The target is ComE operon protein 1 from Vibrio.

Target sequence: MFNMKWILTLCLFVFAPFSMAADSATDKYEGIEITVNINTATAEEIATMLKGIGEKKAQSIVDYREEHGPFKTAADLKSVKGIGEATVKKNEDRILL

Starting antibody Fv, numbered sequentially along each chain: VH: QVQLVQSGAEVKKPGASVKVSCKASGYDLTEYGMNWVRQAPGQGLEWMGWIFAGNGLTDYAQKVQGRVTMTADTSTSTAYMDLRSLRSDDTAVYYCAREDDDTTGNAFDVWGQGTTVTVSS VL: DIVMTQTPLSLSVTPGQPASISCKSSQSLEGEYGTNLLYWYLQKPGQPPQLLIYEASNRFSGVPDRFSGSGSGTDFTLKISRVEAEDVGIYYCMQNLGTPATFGQGTKVEIK

Structure prediction before any mutation:
Amino acid sequence: MFNMKWILTLCLFVFAPFSMAADSATDKYEGIEITVNINTATAEEIATMLKGIGEKKAQSIVDYREEHGPFKTAADLKSVKGIGEATVKKNEDRILL
Amino acid sequence: QVQLVQSGAEVKKPGASVKVSCKASGYDLTEYGMNWVRQAPGQGLEWMGWIFAGNGLTDYAQKVQGRVTMTADTSTSTAYMDLRSLRSDDTAVYYCAREDDDTTGNAFDVWGQGTTVTVSS
Amino acid sequence: DIVMTQTPLSLSVTPGQPASISCKSSQSLEGEYGTNLLYWYLQKPGQPPQLLIYEASNRFSGVPDRFSGSGSGTDFTLKISRVEAEDVGIYYCMQNLGTPATFGQGTKVEIK
């Protein structure tokens, strides 16, 4: 239920406030991909959407991109301390640049 | 003093459900993944799924997809694995295991003591 | 799923002698940064598994230096330089590059 709840909330938010007024939106969002832009998203958004990345690691992602510039690939997340390569792999379909 | 303590042994009939608990202490449950691994008598280890307690996201092994639900209660630092529609081949010891990507590169570095689930008619 | 094949499945060792366990994966376990996501566990009789080696070759904290891991890609080896009585149990390799995580069949090590 968490995944469906977050999917529906994210999709409504991303597609503009006017679209959020649409009736029955919750039942029609199955199959919508969950993605987050790691170069623009807040730490809270990253922590909400990525598998295995909590508040501390999400803040480390934000801190890293502020210090070193935007990420060029999803694999560049491995450069952030505390983020293992398997964790990046779990999220490859969720990450936008 | 990181520790995972699991609930006690269970005996069930086919078609029933079981919910195994895994209480974490000595670390913040919300910052690590929790894997569930089972071992049938005399057999090897089989991964069942994973939950990240920080946001509730899960992945399940295809063999148990549709029958398993993994949850976490962060206020009690406890993860749960609920397996439904039990069959005799679900008889196994069930382990929770912490996934540590900080220092061991996503190893399962701490394991619970195991919970024996016996499914018999 | 990535298939993990261990050899041998059983090993009887005279105390003080070396032991070697092979683990082969059906595809490369090397990630994009060159890290081999291969792990070794020991399950002593009546106990849960415990971590020995992470990322193919790193000993976990508290693991004696008689344990060593090596290999890359699809071929990995665990070596015990001098087997002791406390090393008895079943050794498993595991990969965590793909989902699901998968284990080898296990290698039972006994003292003869």

All structures and effects on binding described here are computed predictions, and none has been measured.

The first mutant carries heavy-chain D59Y/N106L. In the starting design, D59 forms a salt bridge with target K51, while N106 rests against target A86 and hydrogen-bonds to T87. Predicted affinity decreases, and the starting design is kept. The mutant cannot be placed reliably on the target, so its contacts are unknown. Removing the charge, the hydrogen-bonding amide or both could account for the loss.

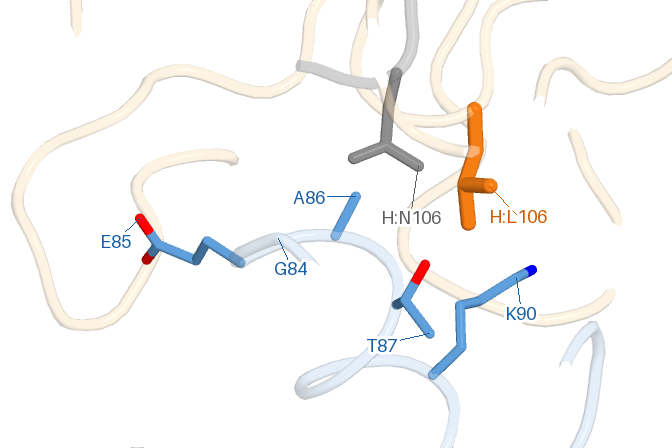
Heavy-chain N106L near target E85, A86, T87 and K90, with the old side chain in gray, the new one in orange and target residues in blue. These views use one predicted model apiece and draw its polar contacts as dashes; the text goes by what most predictions agree on, which may be fewer bonds.

Heavy-chain W50Q replaces a tryptophan that lies against target K51, G52 and K90. Predicted affinity is essentially unchanged, and the mutation is not retained. The glutamine hydrogen-bonds to target K90, and the backbone of heavy-chain E31 gains a hydrogen bond to target K57. These polar contacts may roughly offset the lost aromatic packing.

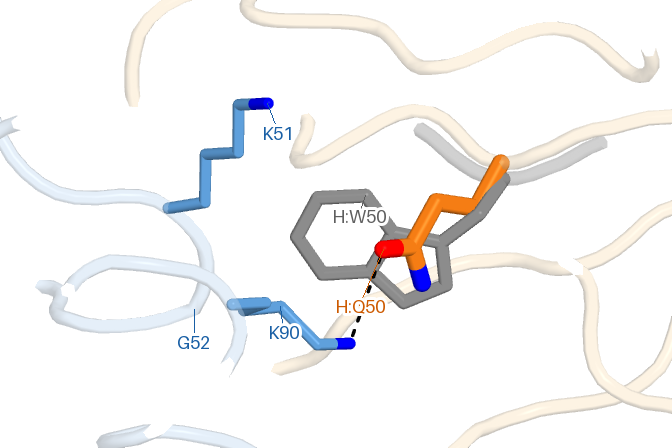
Heavy-chain W50Q with target K51, G52 and K90.

In heavy-chain F52P/T58I, the original phenylalanine covers target G52, I53 and G54, whereas the threonine only grazes target K51. The pair decreases predicted affinity and is set aside. No dependable binding geometry emerges. Proline may remove a flat surface suited to this glycine-rich target loop or distort CDR-H2, but its effect cannot be separated from that of T58I.

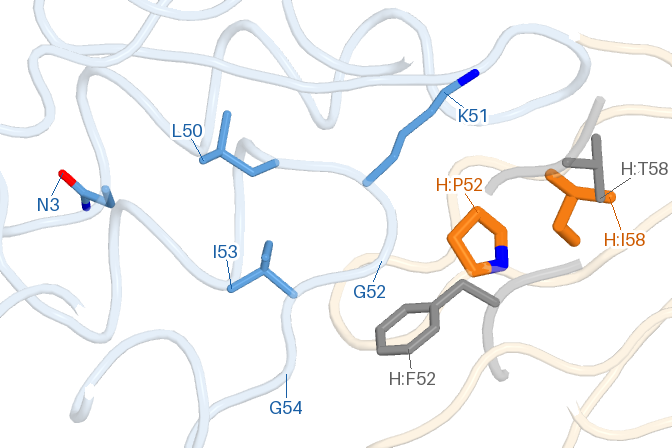
Heavy-chain F52P/T58I beside target L50, K51, G52, I53 and G54.

Heavy-chain F52A/D101S changes the same phenylalanine together with a CDR-H3 aspartate, which forms a salt bridge with target K57 and a hydrogen bond with T87. Predicted affinity decreases relative to the starting design, which remains the best design so far. The alanine contacts target K51 instead of the G52 to G54 stretch, and the serine hydrogen-bonds to target K57 and the backbone of G82. Reduced coverage of the loop and loss of the charge pair are both plausible causes.

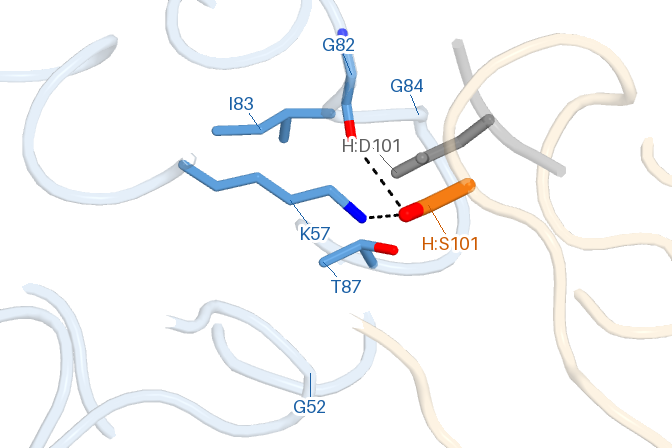
Heavy-chain D101S with target K57, G82, G84 and T87.

Heavy-chain G33I adds a side chain at a CDR-H1 position that has no stable contact with the target. Predicted affinity increases greatly, and this mutant becomes the best design so far. The isoleucine packs against target G52 and K90, and the antibody shifts on the target. Heavy-chain F52 gains contact with target K51, while heavy-chain W50 leaves target G52 and heavy-chain D59 loses its salt bridge. The branched nonpolar side chain probably fills a gap, with enough benefit to outweigh those losses.

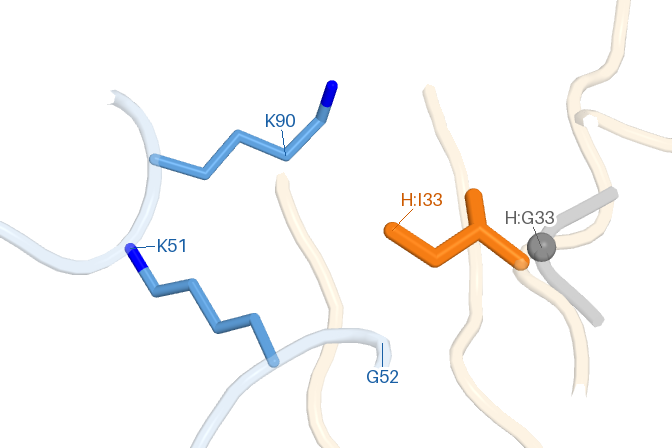
Heavy-chain G33I with target K51, G52 and K90.

On the G33I background, heavy-chain L57F/D102E alters a CDR-H2 leucine that contacts target K51 and R94 and a CDR-H3 aspartate that forms a salt bridge with target K57. Predicted affinity increases, so both mutations join G33I in the best design so far. The binding orientation shifts again, and the phenylalanine reaches target A25, Y29, I34 and M49 as well as K51 and R94. Nearby, heavy-chain G56 forms a backbone-to-backbone hydrogen bond with target A25, and heavy-chain T58 hydrogen-bonds to target T26. The glutamate lies against target K57 and G82 without the former salt bridge. The broader hydrophobic contact is a likely contributor, although the two mutations are not tested separately.

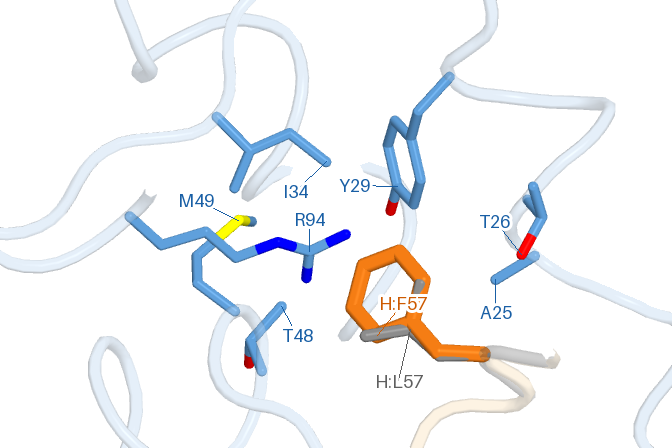
Heavy-chain L57F, with the previous binder superposed on the new pose, near target A25, T26, Y29, I34, M49 and R94.

Heavy-chain F57Y adds a hydroxyl to the ring that now contacts target A25, Y29, I34, M49, K51 and R94. The result is a decrease in predicted affinity, and phenylalanine stays. Tyrosine touches target M49, L50, K51 and R94 and hydrogen-bonds to R94, but no longer reaches A25, Y29 or I34. The hydrogen bonds from heavy-chain G56 and T58 also disappear. A polar tip may keep the ring from settling into this largely nonpolar patch.

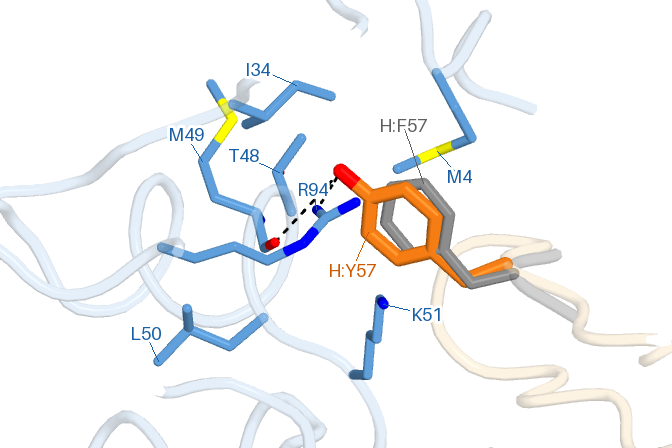
Heavy-chain F57Y with target I34, M49, L50, K51 and R94.

Heavy-chain E31Y replaces a CDR-H1 glutamate that sits against target G54 and K56 and hydrogen-bonds to the backbone of E55 and K56. Predicted affinity decreases sharply, and the mutation is dropped. The tyrosine lies along target K56 and K57 and bonds to K57 through its own backbone, but the glutamate's hydrogen bonds are gone. Target E55 and K56 begin a helix, where exposed backbone NH groups generally favor a carboxylate, so the loss probably reflects removal of a helix cap.

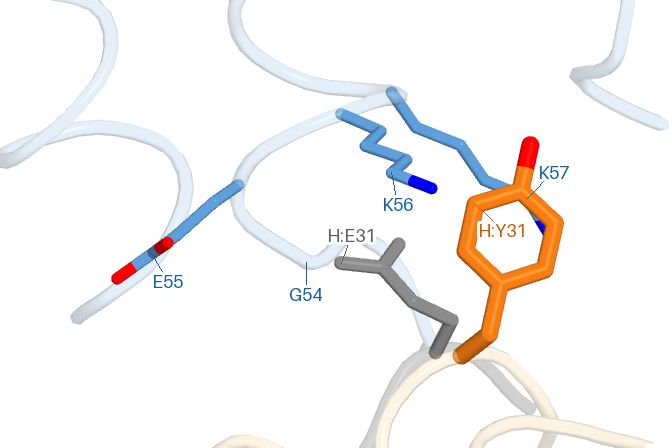
Heavy-chain E31Y with target G54, E55, K56 and K57.

Heavy-chain E31L/T58V changes that glutamate along with the threonine whose backbone and side chain hydrogen-bond to target T26. A large decrease in predicted affinity follows, and neither mutation is kept. The leucine offers only a hydrogen bond from its backbone to target K57, the valine scarcely reaches target T26, and heavy-chain G56 loses its bond to target A25. Both new side chains lack hydrogen-bonding groups, so either could contribute.

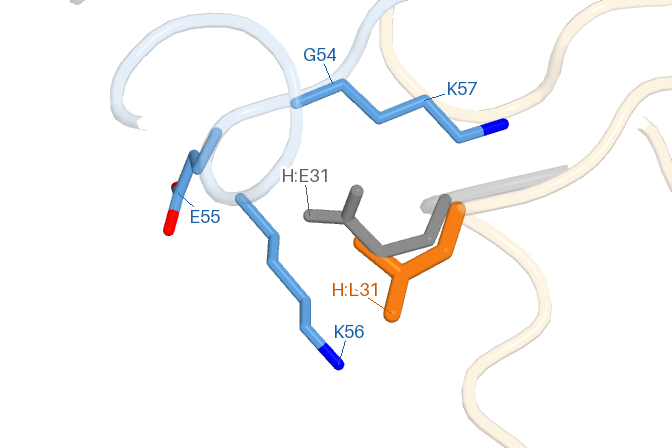
Heavy-chain E31L in the double mutant, with target G54, E55, K56 and K57.

Heavy-chain I33Y puts an aromatic ring in place of the isoleucine that contacts target G52 and K90. Predicted affinity decreases greatly, and isoleucine is retained. Tyrosine keeps those contacts and adds a hydrogen bond to target T87, so its own contacts do not explain the result. Elsewhere, heavy-chain N55 loses its hold on target T48 and heavy-chain F57 leaves target A25, suggesting that the larger ring disturbs the seating of CDR-H2.

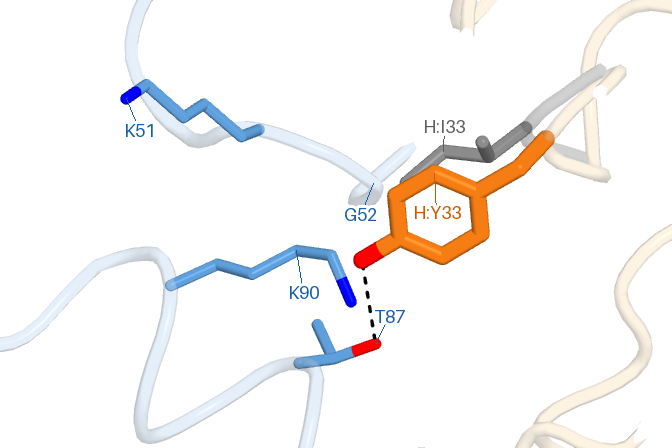
Heavy-chain I33Y with target K51, G52, T87 and K90.

Heavy-chain E31L, now on its own, removes the carboxylate that bonds to the backbone of target E55 and K56. Compared with the best design so far, predicted affinity decreases steeply, and the mutant is discarded. Leucine makes only glancing contact with target K56 and K57, and the hydrogen bonds from heavy-chain N55 to target T48 and from heavy-chain G56 to target A25 are lost. E31L is thus sufficient for a large loss without T58V, consistent with a capping role for the glutamate.

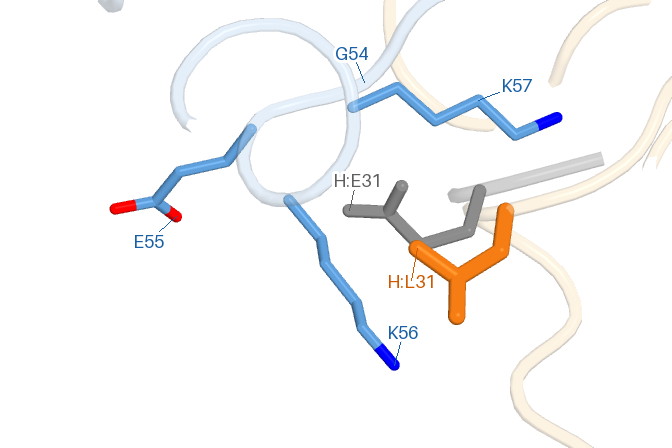
Heavy-chain E31L alone, with target G54, E55, K56 and K57.

Heavy-chain E31H/D101E exchanges the glutamate at the start of the target helix and lengthens the aspartate that pairs with target K57 and hydrogen-bonds to T87 and the backbone of G84. The combination greatly decreases predicted affinity and is not carried forward. The modelled complex is too uncertain for contacts to be assigned. Histidine would probably be a poor substitute for a capping carboxylate, though D101E may share the cost.

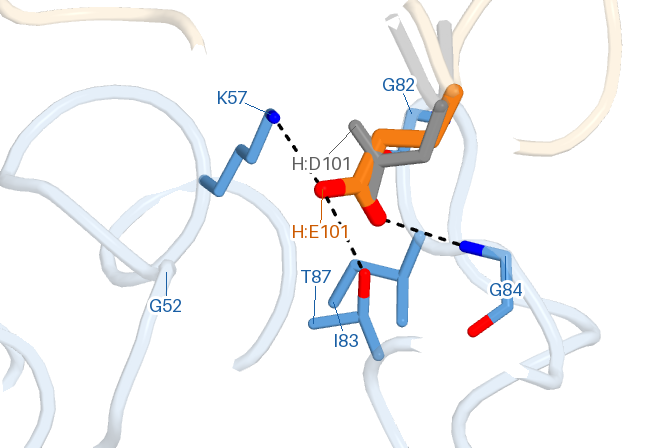
Heavy-chain D101E in the double mutant, with target K57, G82, G84 and T87.

Heavy-chain F57M substitutes a flexible side chain for the ring that spans target A25, Y29, I34, M49, K51 and R94. Predicted affinity decreases, leaving the best design so far unchanged. Methionine retains only target M49, K51 and R94, and the hydrogen bonds from heavy-chain G56 and T58 to target A25 and T26 are lost. Hydrophobicity alone seems insufficient, and the shape of the phenyl ring probably matters too.

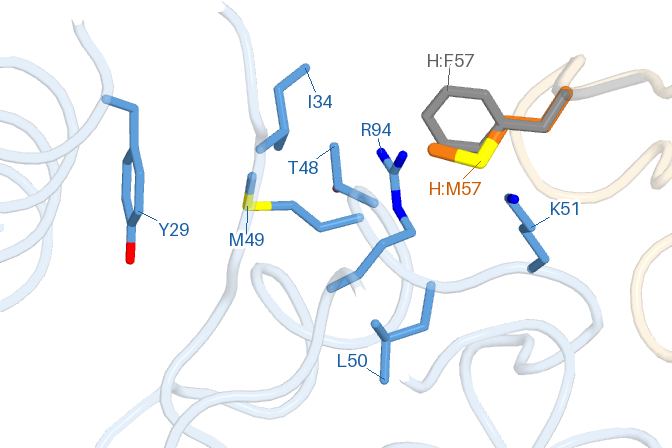
Heavy-chain F57M with target Y29, I34, M49, K51 and R94.

As a single mutation, heavy-chain D101E adds a methylene group to the aspartate that engages target K57, G84 and T87. Predicted affinity decreases, and aspartate is kept. Glutamate preserves the salt bridge and hydrogen bonds and also packs against target K57, G82, I83 and T87. The contacts therefore offer no clear explanation, although the longer side chain may be strained or costlier to immobilize.

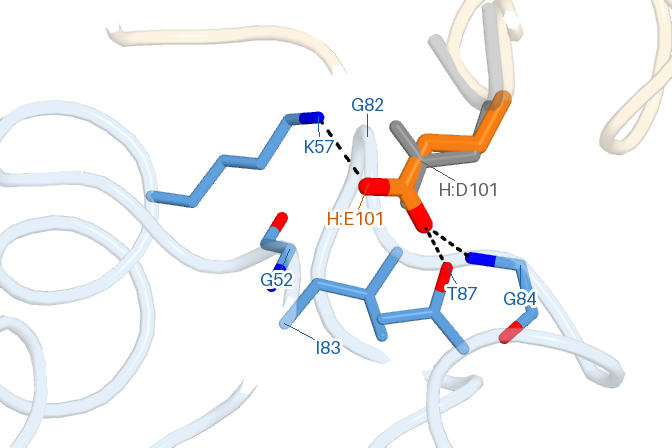
Heavy-chain D101E alone, with target K57, G82, I83, G84 and T87.

Heavy-chain W50E/F57V replaces the tryptophan lying against target K51 and K90 and the phenylalanine on the patch around target Y29, I34 and M49. There is a large decrease in predicted affinity, and both aromatic residues stay. The glutamate forms salt bridges with target K51 and K90, and further bridges link heavy-chain D59 to target K51 and heavy-chain E102 to target K57. Valine, however, reaches only target K51 and R94, heavy-chain I33 loses target K90, and the CDR-H2 backbone bonds to target A25 and T26 disappear. The added charge pairs apparently cannot compensate for the lost packing, though neither mutation is isolated.

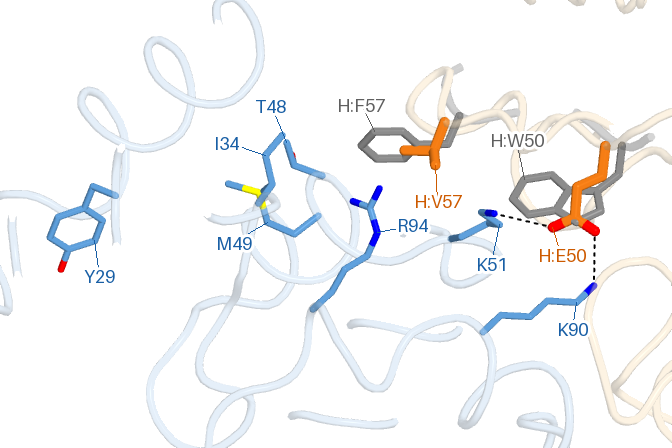
Heavy-chain W50E/F57V with target Y29, I34, M49, K51, K90 and R94.

Heavy-chain I33T places a smaller, polar side chain where isoleucine meets target G52 and K90. Predicted affinity decreases strongly, and the mutation is not adopted. Threonine only brushes target G52, while heavy-chain N55 loses its hydrogen bond to target T48 and heavy-chain G56 and F57 lose their contacts with target A25. Together with glycine and tyrosine, this suggests that the position needs a nonpolar side chain of intermediate size.

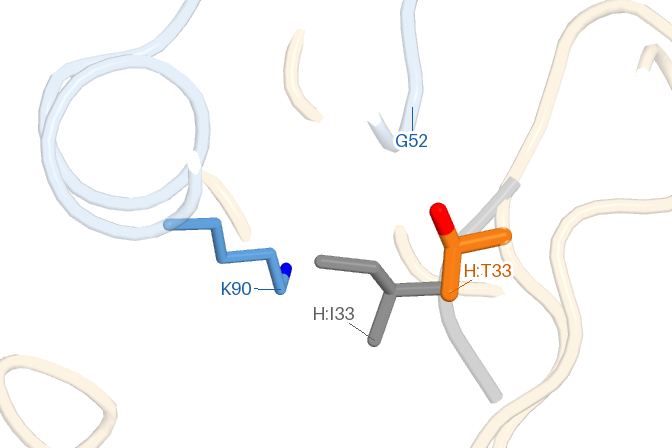
Heavy-chain I33T with target G52 and K90.

The best design overall carries heavy-chain G33I/L57F/D102E with an unchanged light chain. Its predicted affinity is greatly increased over that of the starting design, and its interface is modelled with confidence.

Final sequence: VH: QVQLVQSGAEVKKPGASVKVSCKASGYDLTEYIMNWVRQAPGQGLEWMGWIFAGNGFTDYAQKVQGRVTMTADTSTSTAYMDLRSLRSDDTAVYYCAREDDETTGNAFDVWGQGTTVTVSS VL: DIVMTQTPLSLSVTPGQPASISCKSSQSLEGEYGTNLLYWYLQKPGQPPQLLIYEASNRFSGVPDRFSGSGSGTDFTLKISRVEAEDVGIYYCMQNLGTPATFGQGTKVEIK

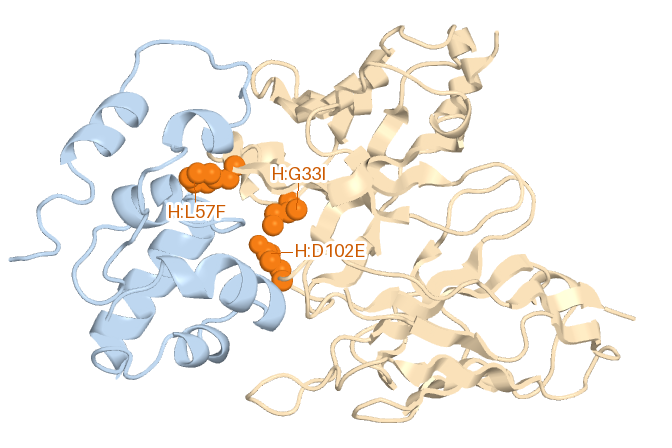
The final complex, with the target in pale blue, the antibody in pale orange and the side chains that differ from the start as orange spheres.

Against this target, the predictions favor precisely placed acidic groups combined with closely fitted nonpolar side chains. Heavy-chain position 31 favors glutamate, which appears to cap the target helix at E55 and K56. Heavy-chain position 33 favors isoleucine against target G52 and K90. Heavy-chain position 57 favors phenylalanine on the patch formed by target A25, Y29, I34 and M49, where it is accompanied by hydrogen bonds from neighboring G56 and T58. At heavy-chain position 101, aspartate is preferred to glutamate for engaging target K57, G84 and T87.

Support for heavy-chain F52 over the target's glycine-rich loop, and for heavy-chain E102 and N106, is less direct because these positions change only in double mutants. Heavy-chain position 50 tolerates glutamine in the starting background. The modelled interface also includes untested contacts: heavy-chain N55 with the backbone of target A47, T48 and L50, heavy-chain E99 with target K90, and light-chain E32, Y33 and T35 with target E85.

The predictions argue against removing the carboxylate at heavy-chain position 31, placing a small, polar or bulky aromatic residue at 33, and exchanging the phenyl ring at 57 for tyrosine or an aliphatic side chain. Although the site is rich in lysine, they also disfavor trading fitted packing for extra salt bridges or hydrogen bonds.